# Side-chain changes in a nanobody against THEM4

The target was the bacterial acyl-coenzyme A thioesterase THEM4.

Target sequence: MNKKFHKNCFVCGKHSKNGLKLNFILHNNNTLSGEFKISKDYQGYDGILHGGIITAILDSSMIHLFYMKDGIELKTAKLNMRFIKPVPVEEPITIKAVACSDIRHFYKAKSRIICCDTIFAEAEGYFRK

Starting nanobody, numbered sequentially rather than by an antibody scheme: EVQLVESGGGLVQTGDSLRLSCAASGSIYGNNYLAWFRQAPGKQRELVARVFSYEHVIYADFAKVRFTISRDTAKQTVYLQMSSLRPEDTAVYYCAVMGGNYIYWGQGTQVTVSS

Computed backbone of the complex, before any changes:
């Protein structure tokens, strides 16, 4: 029987009733992206996507990057977040994730939220089996 | 729901060739890629080759010269032609379809290359 990766995940799971249900695409240069419009139901301050939700989205994008690229399931060990501009709800945003060189026993990646061709948030993640 | 069936594995000698086939049943519309992965005993599963829905192909370094992935889009079938096989190619080979955030795996077909 095939294992359903993250089927109940709050970010990407099809079976998470109130989840975001985000879908990602792997490209031929081994980068991952997705384009989304996040409901105001996930706002923190009025009109602004909650920082915790931003973190969950970027973390999920990097986990999916390694899953889709390499077929491996990793756990998050460390995340460094940068909140550069307030990410709007109800507006189109783009998520882009790329792998970095591995460090010792960690897989490393970066991910960004892009809106209007400008980086609004980014994460650097460290992952292990 | 997608089901994948691999075939064409077996026991062969160093230097031999094999052709693996993978037939998909069910819908694979909107898939991101079709691929072959392999897993040797005690090792992690690793990519062998993948072909995107727009026919772009990526190979692992060990496969670039000796292996060729191809697809028959009308039959929803993907192939892996393996040549100049070596003992280190011994593994279970898995067909994979990626779509909707998930990889669907076949049951795998054993390839054993004896010296």
């Amino acid at each position: 029987m095939n294992k359903k990766f993250h089927k109940n995940c709050f970010v990407c799971g099809k079976h998470s009733k109130n989840g975001l249900k985000l879908n990602f695409i792997l490209h031929n240069n081994n980068t991952l992206s997705g384009e989304f419009k996040i409901s105001k139901d996930y706002q923190g301050y009025d009109g602004i996507l909650h920082g915790g939700i931003i973190t969950a989205i970027l973390d999920s994008s990097m986990i999916h990057l390694f899953y889709m690229k390499d077929g491996i399931e990793l756990k998050t060990a460390k995340l460094n977040m940068r909140f550069i501009k307030p990410v709007p709800v109800e507006e189109p945003i783009t998520i882009k994730a790329v792998a970095c060189s591995d460090i010792r026993h960690f897989y490393k990646a970066k991910s960004r939220i892009i809106c209007c061709d400008t980086i609004f948030a980014e994460a650097e993640g460290y992952f292990r089996k | 729901e997608v089901q994948l069936v691999e075939s064409g594995g077996g026991l062969v000698q160093t230097g031999d060739s094999l052709r693996l086939s993978c037939a998909a049943s069910g819908s694979i519309y909107g898939n991101n890629y079709l691929a072959w992965f392999r897993q040797a005993p005690g090792k992690q599963r690793e990519l062998v080759a993948r072909v995107f829905s727009y026919e772009h192909v990526i190979y692992a370094d060990f496969a670039k010269v000796r292996f060729t992935i191809s697809r028959d889009t009308a039959k929803q079938t993907v192939y892996l032609q393996m040549s100049s096989l070596r003992p280190e190619d011994t593994a279970v080979y898995y067909c994979a379809v990626m779509g909707g955030n998930y990889i669907y795996w076949g049951q795998g077909t054993q390839v054993t290359v004896s010296s």

Every structure and binding outcome described here was predicted by computation, and none was measured.

Round 1. R50S/G100Y altered CDR2 and CDR3 of the starting binder, the first incumbent. Arg50 had lain against target Lys69 and hydrogen-bonded to Asn30 and the backbone of Met68 and Lys69; Gly100 had only grazed target Lys14 and Asn23. Versus the incumbent, the variant was predicted to be much the weaker binder. It could not be placed reliably on the target. Lost arginine bonds or crowding by tyrosine could each have been responsible.

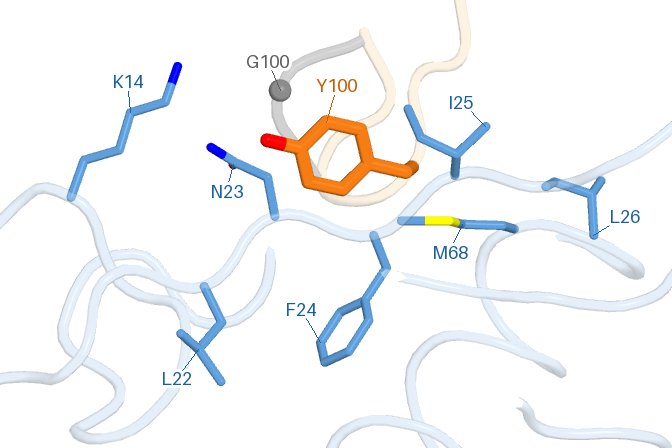
G100Y is overlaid on the earlier pose, with the old residue in gray, the new in orange, and target residues including Lys14, Asn23 and Met68 in blue. Dashes in these pictures mark polar contacts in a single prediction; the text goes by what most predictions agree on, which may be fewer bonds.

Round 2. I58L changed a CDR2 isoleucine that had rested on target Asn28. The predicted consequence was that binding worsened. No dependable binding geometry emerged, so contacts could not explain the result, although the shifted branch point may have fitted less well.

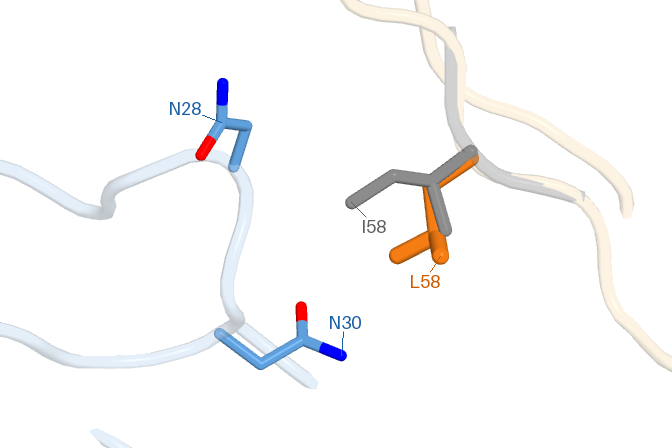
I58L is overlaid on the earlier pose beside target Asn28 and Asn30.

Round 3. Y102K/Y104Q replaced two CDR3 tyrosines. Tyr102 had lain against target Lys4, Phe5, Lys7 and Lys14, and Tyr104 had hydrogen-bonded to Lys4. With the pair introduced, predicted affinity fell sharply. The new contacts were uncertain. A lysine among target lysines might have been repelled, but its effect could not be separated from the loss of Tyr104.

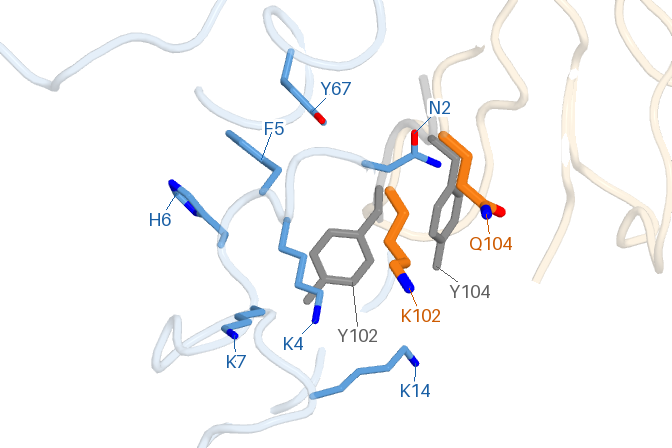
Y102K/Y104Q is shown with target residues including Lys4, Phe5, Lys7 and Lys14.

Round 4. Y104F removed only the hydroxyl of binder Tyr104, the hydrogen-bond partner of target Lys4. The result was expected to be a far poorer binder than the incumbent. The variant had no well-defined position on the target. Since the ring was retained, the hydroxyl probably mattered, and its loss might also have sufficed to explain round 3.

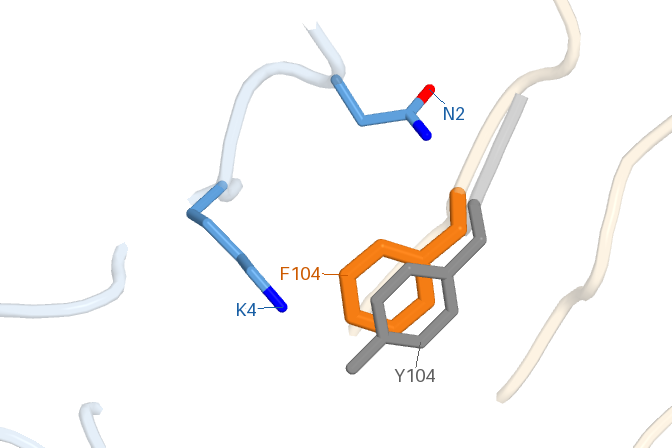
Y104F is overlaid on the earlier pose beside target Asn2 and Lys4.

Round 5. Y33L/I58F took a ring from CDR1 and added one to CDR2. Tyr33 had touched target Leu26 and hydrogen-bonded to the Met68 backbone, while Ile58 had touched target Asn28. When these changes were made, computed binding went down steeply. No trustworthy complex was obtained, leaving both the missing tyrosine and the added bulk at position 58 as possible causes.

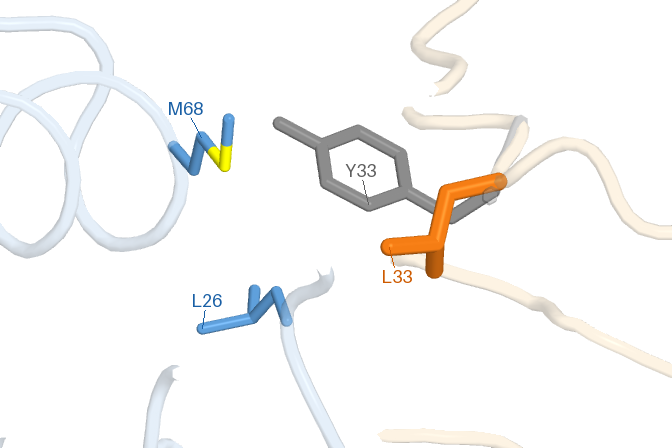
Y33L is overlaid on the earlier pose beside target Leu26 and Met68.

Round 6. Y102E put an acid in place of the binder tyrosine that had contacted target Lys4, Phe5, Lys7 and Lys14. Versus the incumbent, this variant was predicted to be the stronger binder, and it was carried forward. Glu102 stayed against Lys4 and Phe5 and gained a hydrogen bond to the Phe5 backbone. Elsewhere, binder Arg50 switched from target Asn30 to Asn29, and some framework packing was lost. The new backbone bond and a negative charge in a lysine-rich patch plausibly explained the gain, though Glu102 showed no salt bridge.

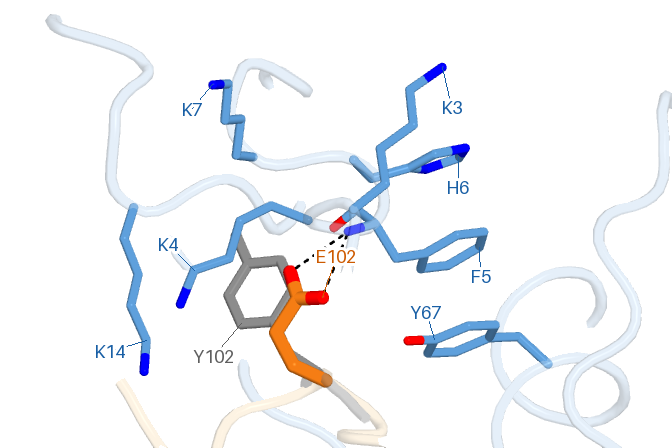
Y102E is shown with target residues including Lys4, Phe5, Lys7 and Lys14.

Round 7. N101G deleted a CDR3 side chain. Asn101 had hydrogen-bonded to the target backbone at Leu22 and Phe24 while nestling against Asn23, His64 and Met68. With glycine introduced, modelled affinity fell greatly. The binder no longer had a reliable placement. An asparagine amide can both donate and accept hydrogen bonds, so it probably anchored the loop, which glycine may also have loosened.

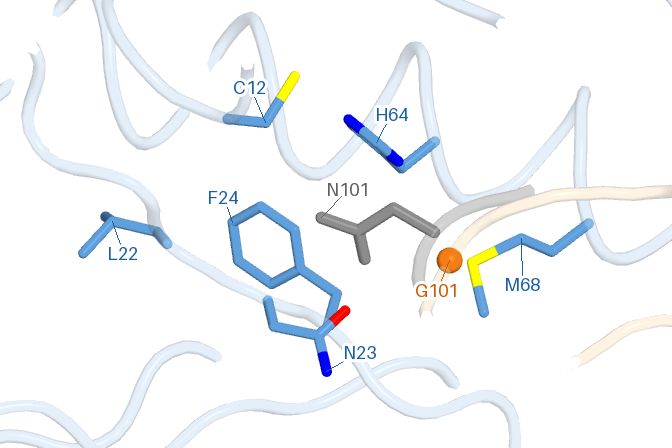
N101G is shown with target Cys12, Leu22, Asn23, Phe24, His64 and Met68.

Round 8. I58Y enlarged a binder residue that now touched target Asn28 and Asn29. The prediction was for a poorer binder than the incumbent. Tyr58 instead lay against target Asn30 and hydrogen-bonded to it, while binder Arg50 moved its bond back to Asn30 and lost its packing against target Lys69. The added hydrogen bond apparently did not repay the rearrangement. Taken with I58L, this suggested a preference for the compact, beta-branched shape of isoleucine.

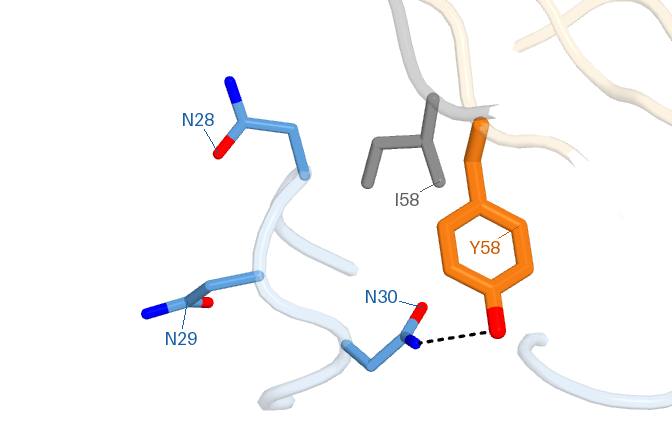
I58Y is shown with target Asn28, Asn29 and Asn30.

Round 9. Y54D replaced a CDR2 tyrosine that had merely brushed target Leu26, His27 and Asn28. When this change was made, predicted binding went up, and Y54D/Y102E became the incumbent. Asp54 made no persistent contact with the target, and the backbone of binder Trp105 lost its hydrogen bond to target Asn2. The contacts therefore did not explain the gain. A small, readily hydrated residue may simply have suited the rim better than an underused ring.

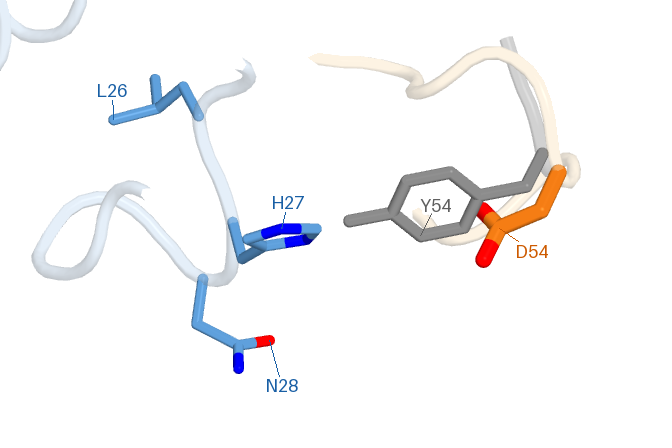
Y54D is shown with target Leu26, His27 and Asn28.

Round 10. M98Q put an amide in place of a CDR3 methionine that had leaned on target Met68. Its computed consequence was that binding worsened. Gln98 still touched Met68. Binder Glu1 gained a salt bridge to target Lys4 and binder Trp105 recovered its backbone bond, but binder Asn32 lost its packing against target Leu26. This mixture of gains and losses offered no clear explanation.

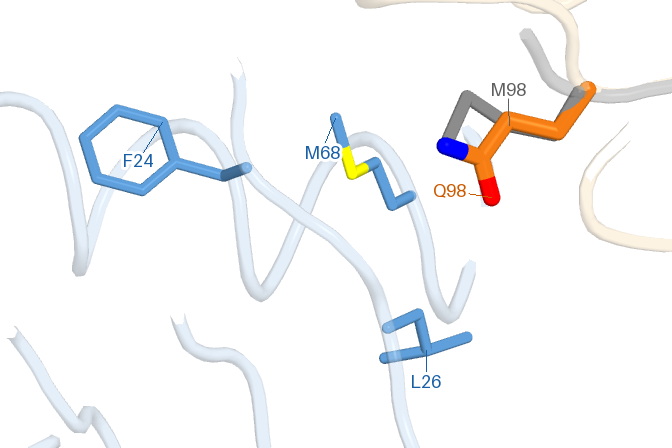
M98Q is shown with target Phe24, Leu26 and Met68.

Round 11. N32S shortened a CDR1 residue that had contacted target Ile25 and Leu26 and hydrogen-bonded to the Leu26 backbone. With serine introduced, predicted affinity fell markedly. Ser32 kept no lasting hold on the target. Although serine can form hydrogen bonds, it was probably too short to reach this strand.

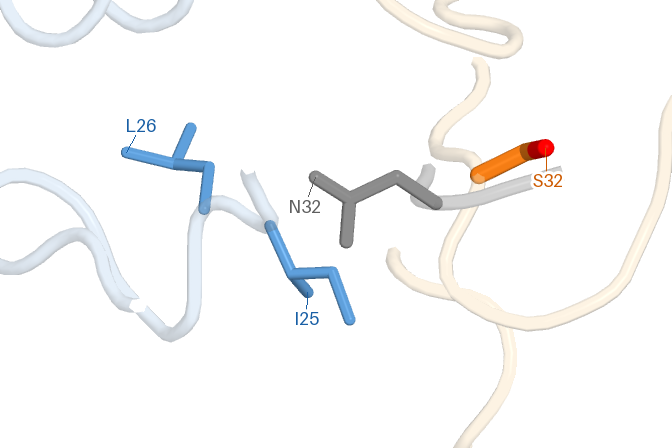
N32S is shown with target Ile25 and Leu26.

Round 12. Y33N replaced the binder tyrosine that had spanned target Leu26 and the Met68 backbone. The variant was expected to bind far more poorly than the incumbent. Asn33 scarcely reached Leu26 and made no bond to Met68. Binder Asn32 and Asn101 also lost packing against target Leu26 and Met68, respectively. A short polar residue seemed unable to bridge the target's strand and helix as tyrosine had.

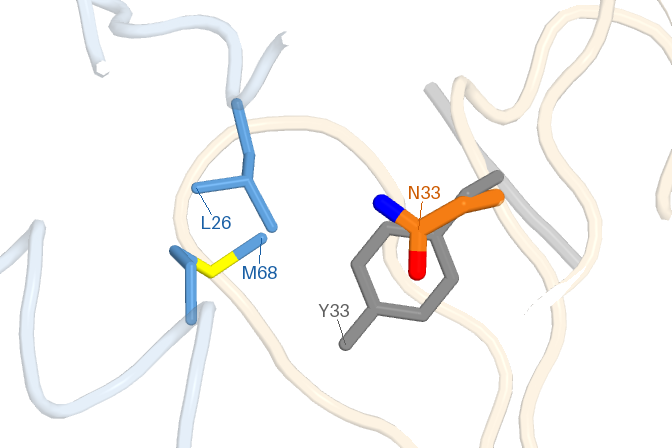
Y33N is shown with target Leu26 and Met68.

Round 13. Y33F/H56N removed the hydroxyl from binder Tyr33, which had touched target Leu26 and bonded to the Met68 backbone, and replaced CDR2 His56, which by then only skimmed target Asn28. When both changes were made, modelled binding went down. Phe33 lay against Leu26 and Met68 without the hydrogen bond, and Asn56 remained at the fringe of Asn28. The missing hydroxyl seemed the likelier cause, although neither change was isolated.

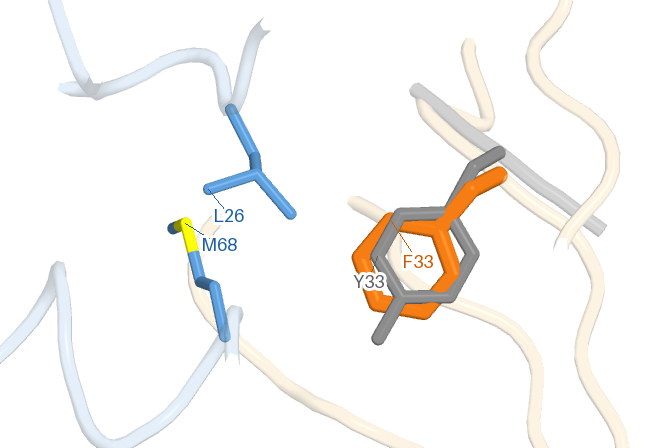
Y33F is shown with target Leu26 and Met68.

Round 14. H56N/M98Q altered binder His56, in marginal contact with target Asn28, and binder Met98, which had rested on target Met68. Versus the incumbent, the variant was predicted to be the stronger binder, and both changes were kept alongside Y54D/Y102E. Asn56 settled against Asn28, and Gln98 preserved the Met68 contact. Framework Phe37 and Gln44 regained packing against target Gly71 and Lys129, and binder Arg50 returned to target Asn30. Because M98Q alone had been unfavorable, H56N appeared to make the difference in this setting, perhaps through a small reseating of the binder. Whether it would have helped alone remained untested.

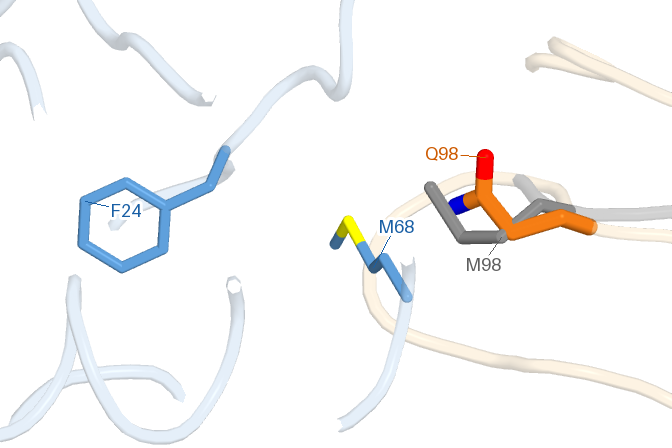
M98Q is shown with target Phe24 and Met68.

Round 15. Y33F/F52K changed two binder rings that had shared target Leu26. Tyr33 had also bonded to the target's Met68 backbone, and Phe52, in CDR2, had covered target His27 and Asn28. With the pair introduced, computed affinity fell steeply. Phe33 touched Leu26 and Met68 but lacked the hydrogen bond. Lys52 touched Asn28 and bonded to the Leu26 backbone, while binder Asn32 lost its own bond there. Lysine may thus have displaced an existing partner while giving up aromatic packing, but the blame could not be divided between the changes.

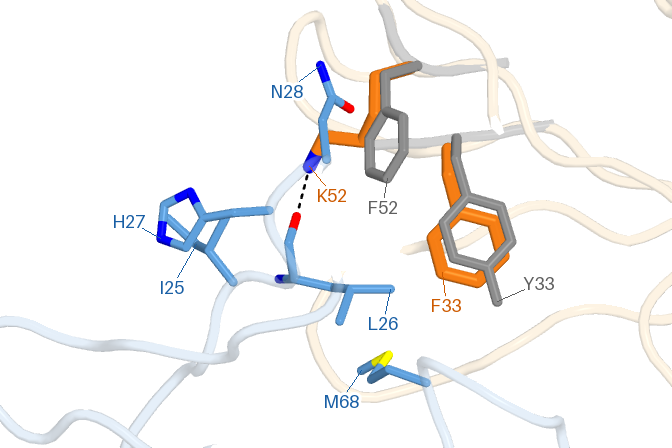
Y33F/F52K is shown with target Ile25, Leu26, His27, Asn28 and Met68.

Round 16. G100K added a long, charged side chain where the binder's glycine had lightly touched target Phe24 and Met68. The prediction was for a far poorer binder than the incumbent. Lys100 lay against target Asn23 and binder Gln98 gained a bond to the target's Leu26 backbone, but binder Tyr104 lost its bond to target Lys4 and binder Ile58 its packing against target Asn28. The loop may have needed the small size or backbone freedom of glycine, a reading also consistent with round 1.

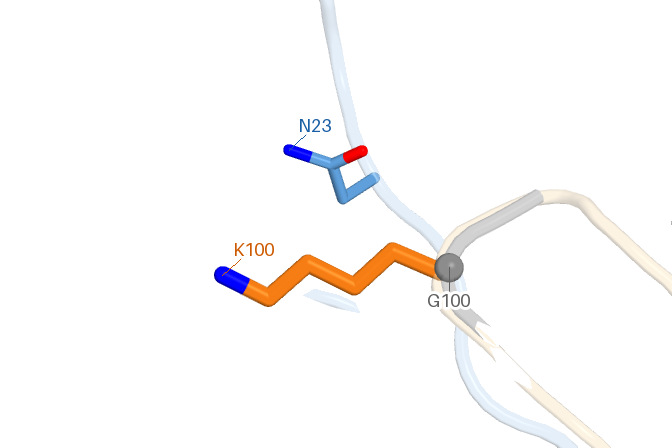
G100K is shown with target Asn23.

The best design was the incumbent from round 14, Y54D/H56N/M98Q/Y102E. It was predicted to bind far better than the starting nanobody, with moderate confidence in its modelled interface.

Final sequence: EVQLVESGGGLVQTGDSLRLSCAASGSIYGNNYLAWFRQAPGKQRELVARVFSDENVIYADFAKVRFTISRDTAKQTVYLQMSSLRPEDTAVYYCAVQGGNEIYWGQGTQVTVSS

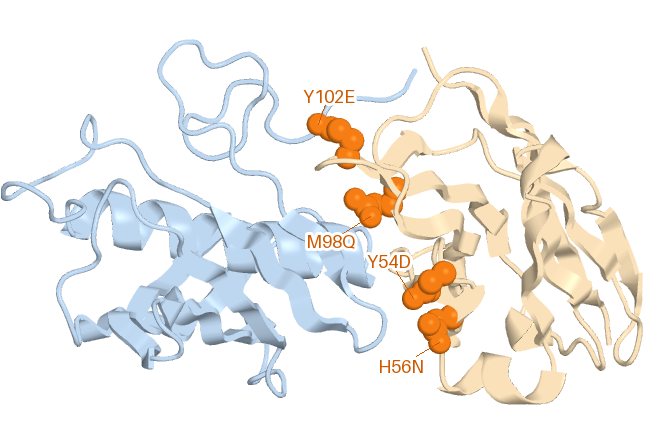
The whole final complex is shown with the target in pale blue, the binder in pale orange, and the side chains of Y54D/H56N/M98Q/Y102E as orange spheres.

The predictions favored a binder whose side chains reached the target's backbone: Asn32 to target Leu26, Tyr33 to target Met68, Asn101 to target Leu22 and Phe24, and Glu102 to target Phe5. Near the target's lysine-rich amino terminus, they favored an acid at binder position 102 and a tyrosine with its hydroxyl at 104. Along the target's Leu26 to Asn30 stretch, the preferred binder had isoleucine at 58, aspartate at the peripheral position 54, and asparagine at 56, which helped when paired with Gln98 in CDR3. It also retained Arg50 and Phe52, neither of which was changed alone, and untested framework contacts from Phe37, Gln44 and Trp105.

The predictions disfavored shortening the binder's side chains at 32, 33 or 101, removing the hydroxyl at 104 and probably at 33, reshaping Ile58, and putting a large residue in place of Gly100. A new hydrogen bond was no guarantee of better predicted binding, particularly when established contacts were given up in exchange.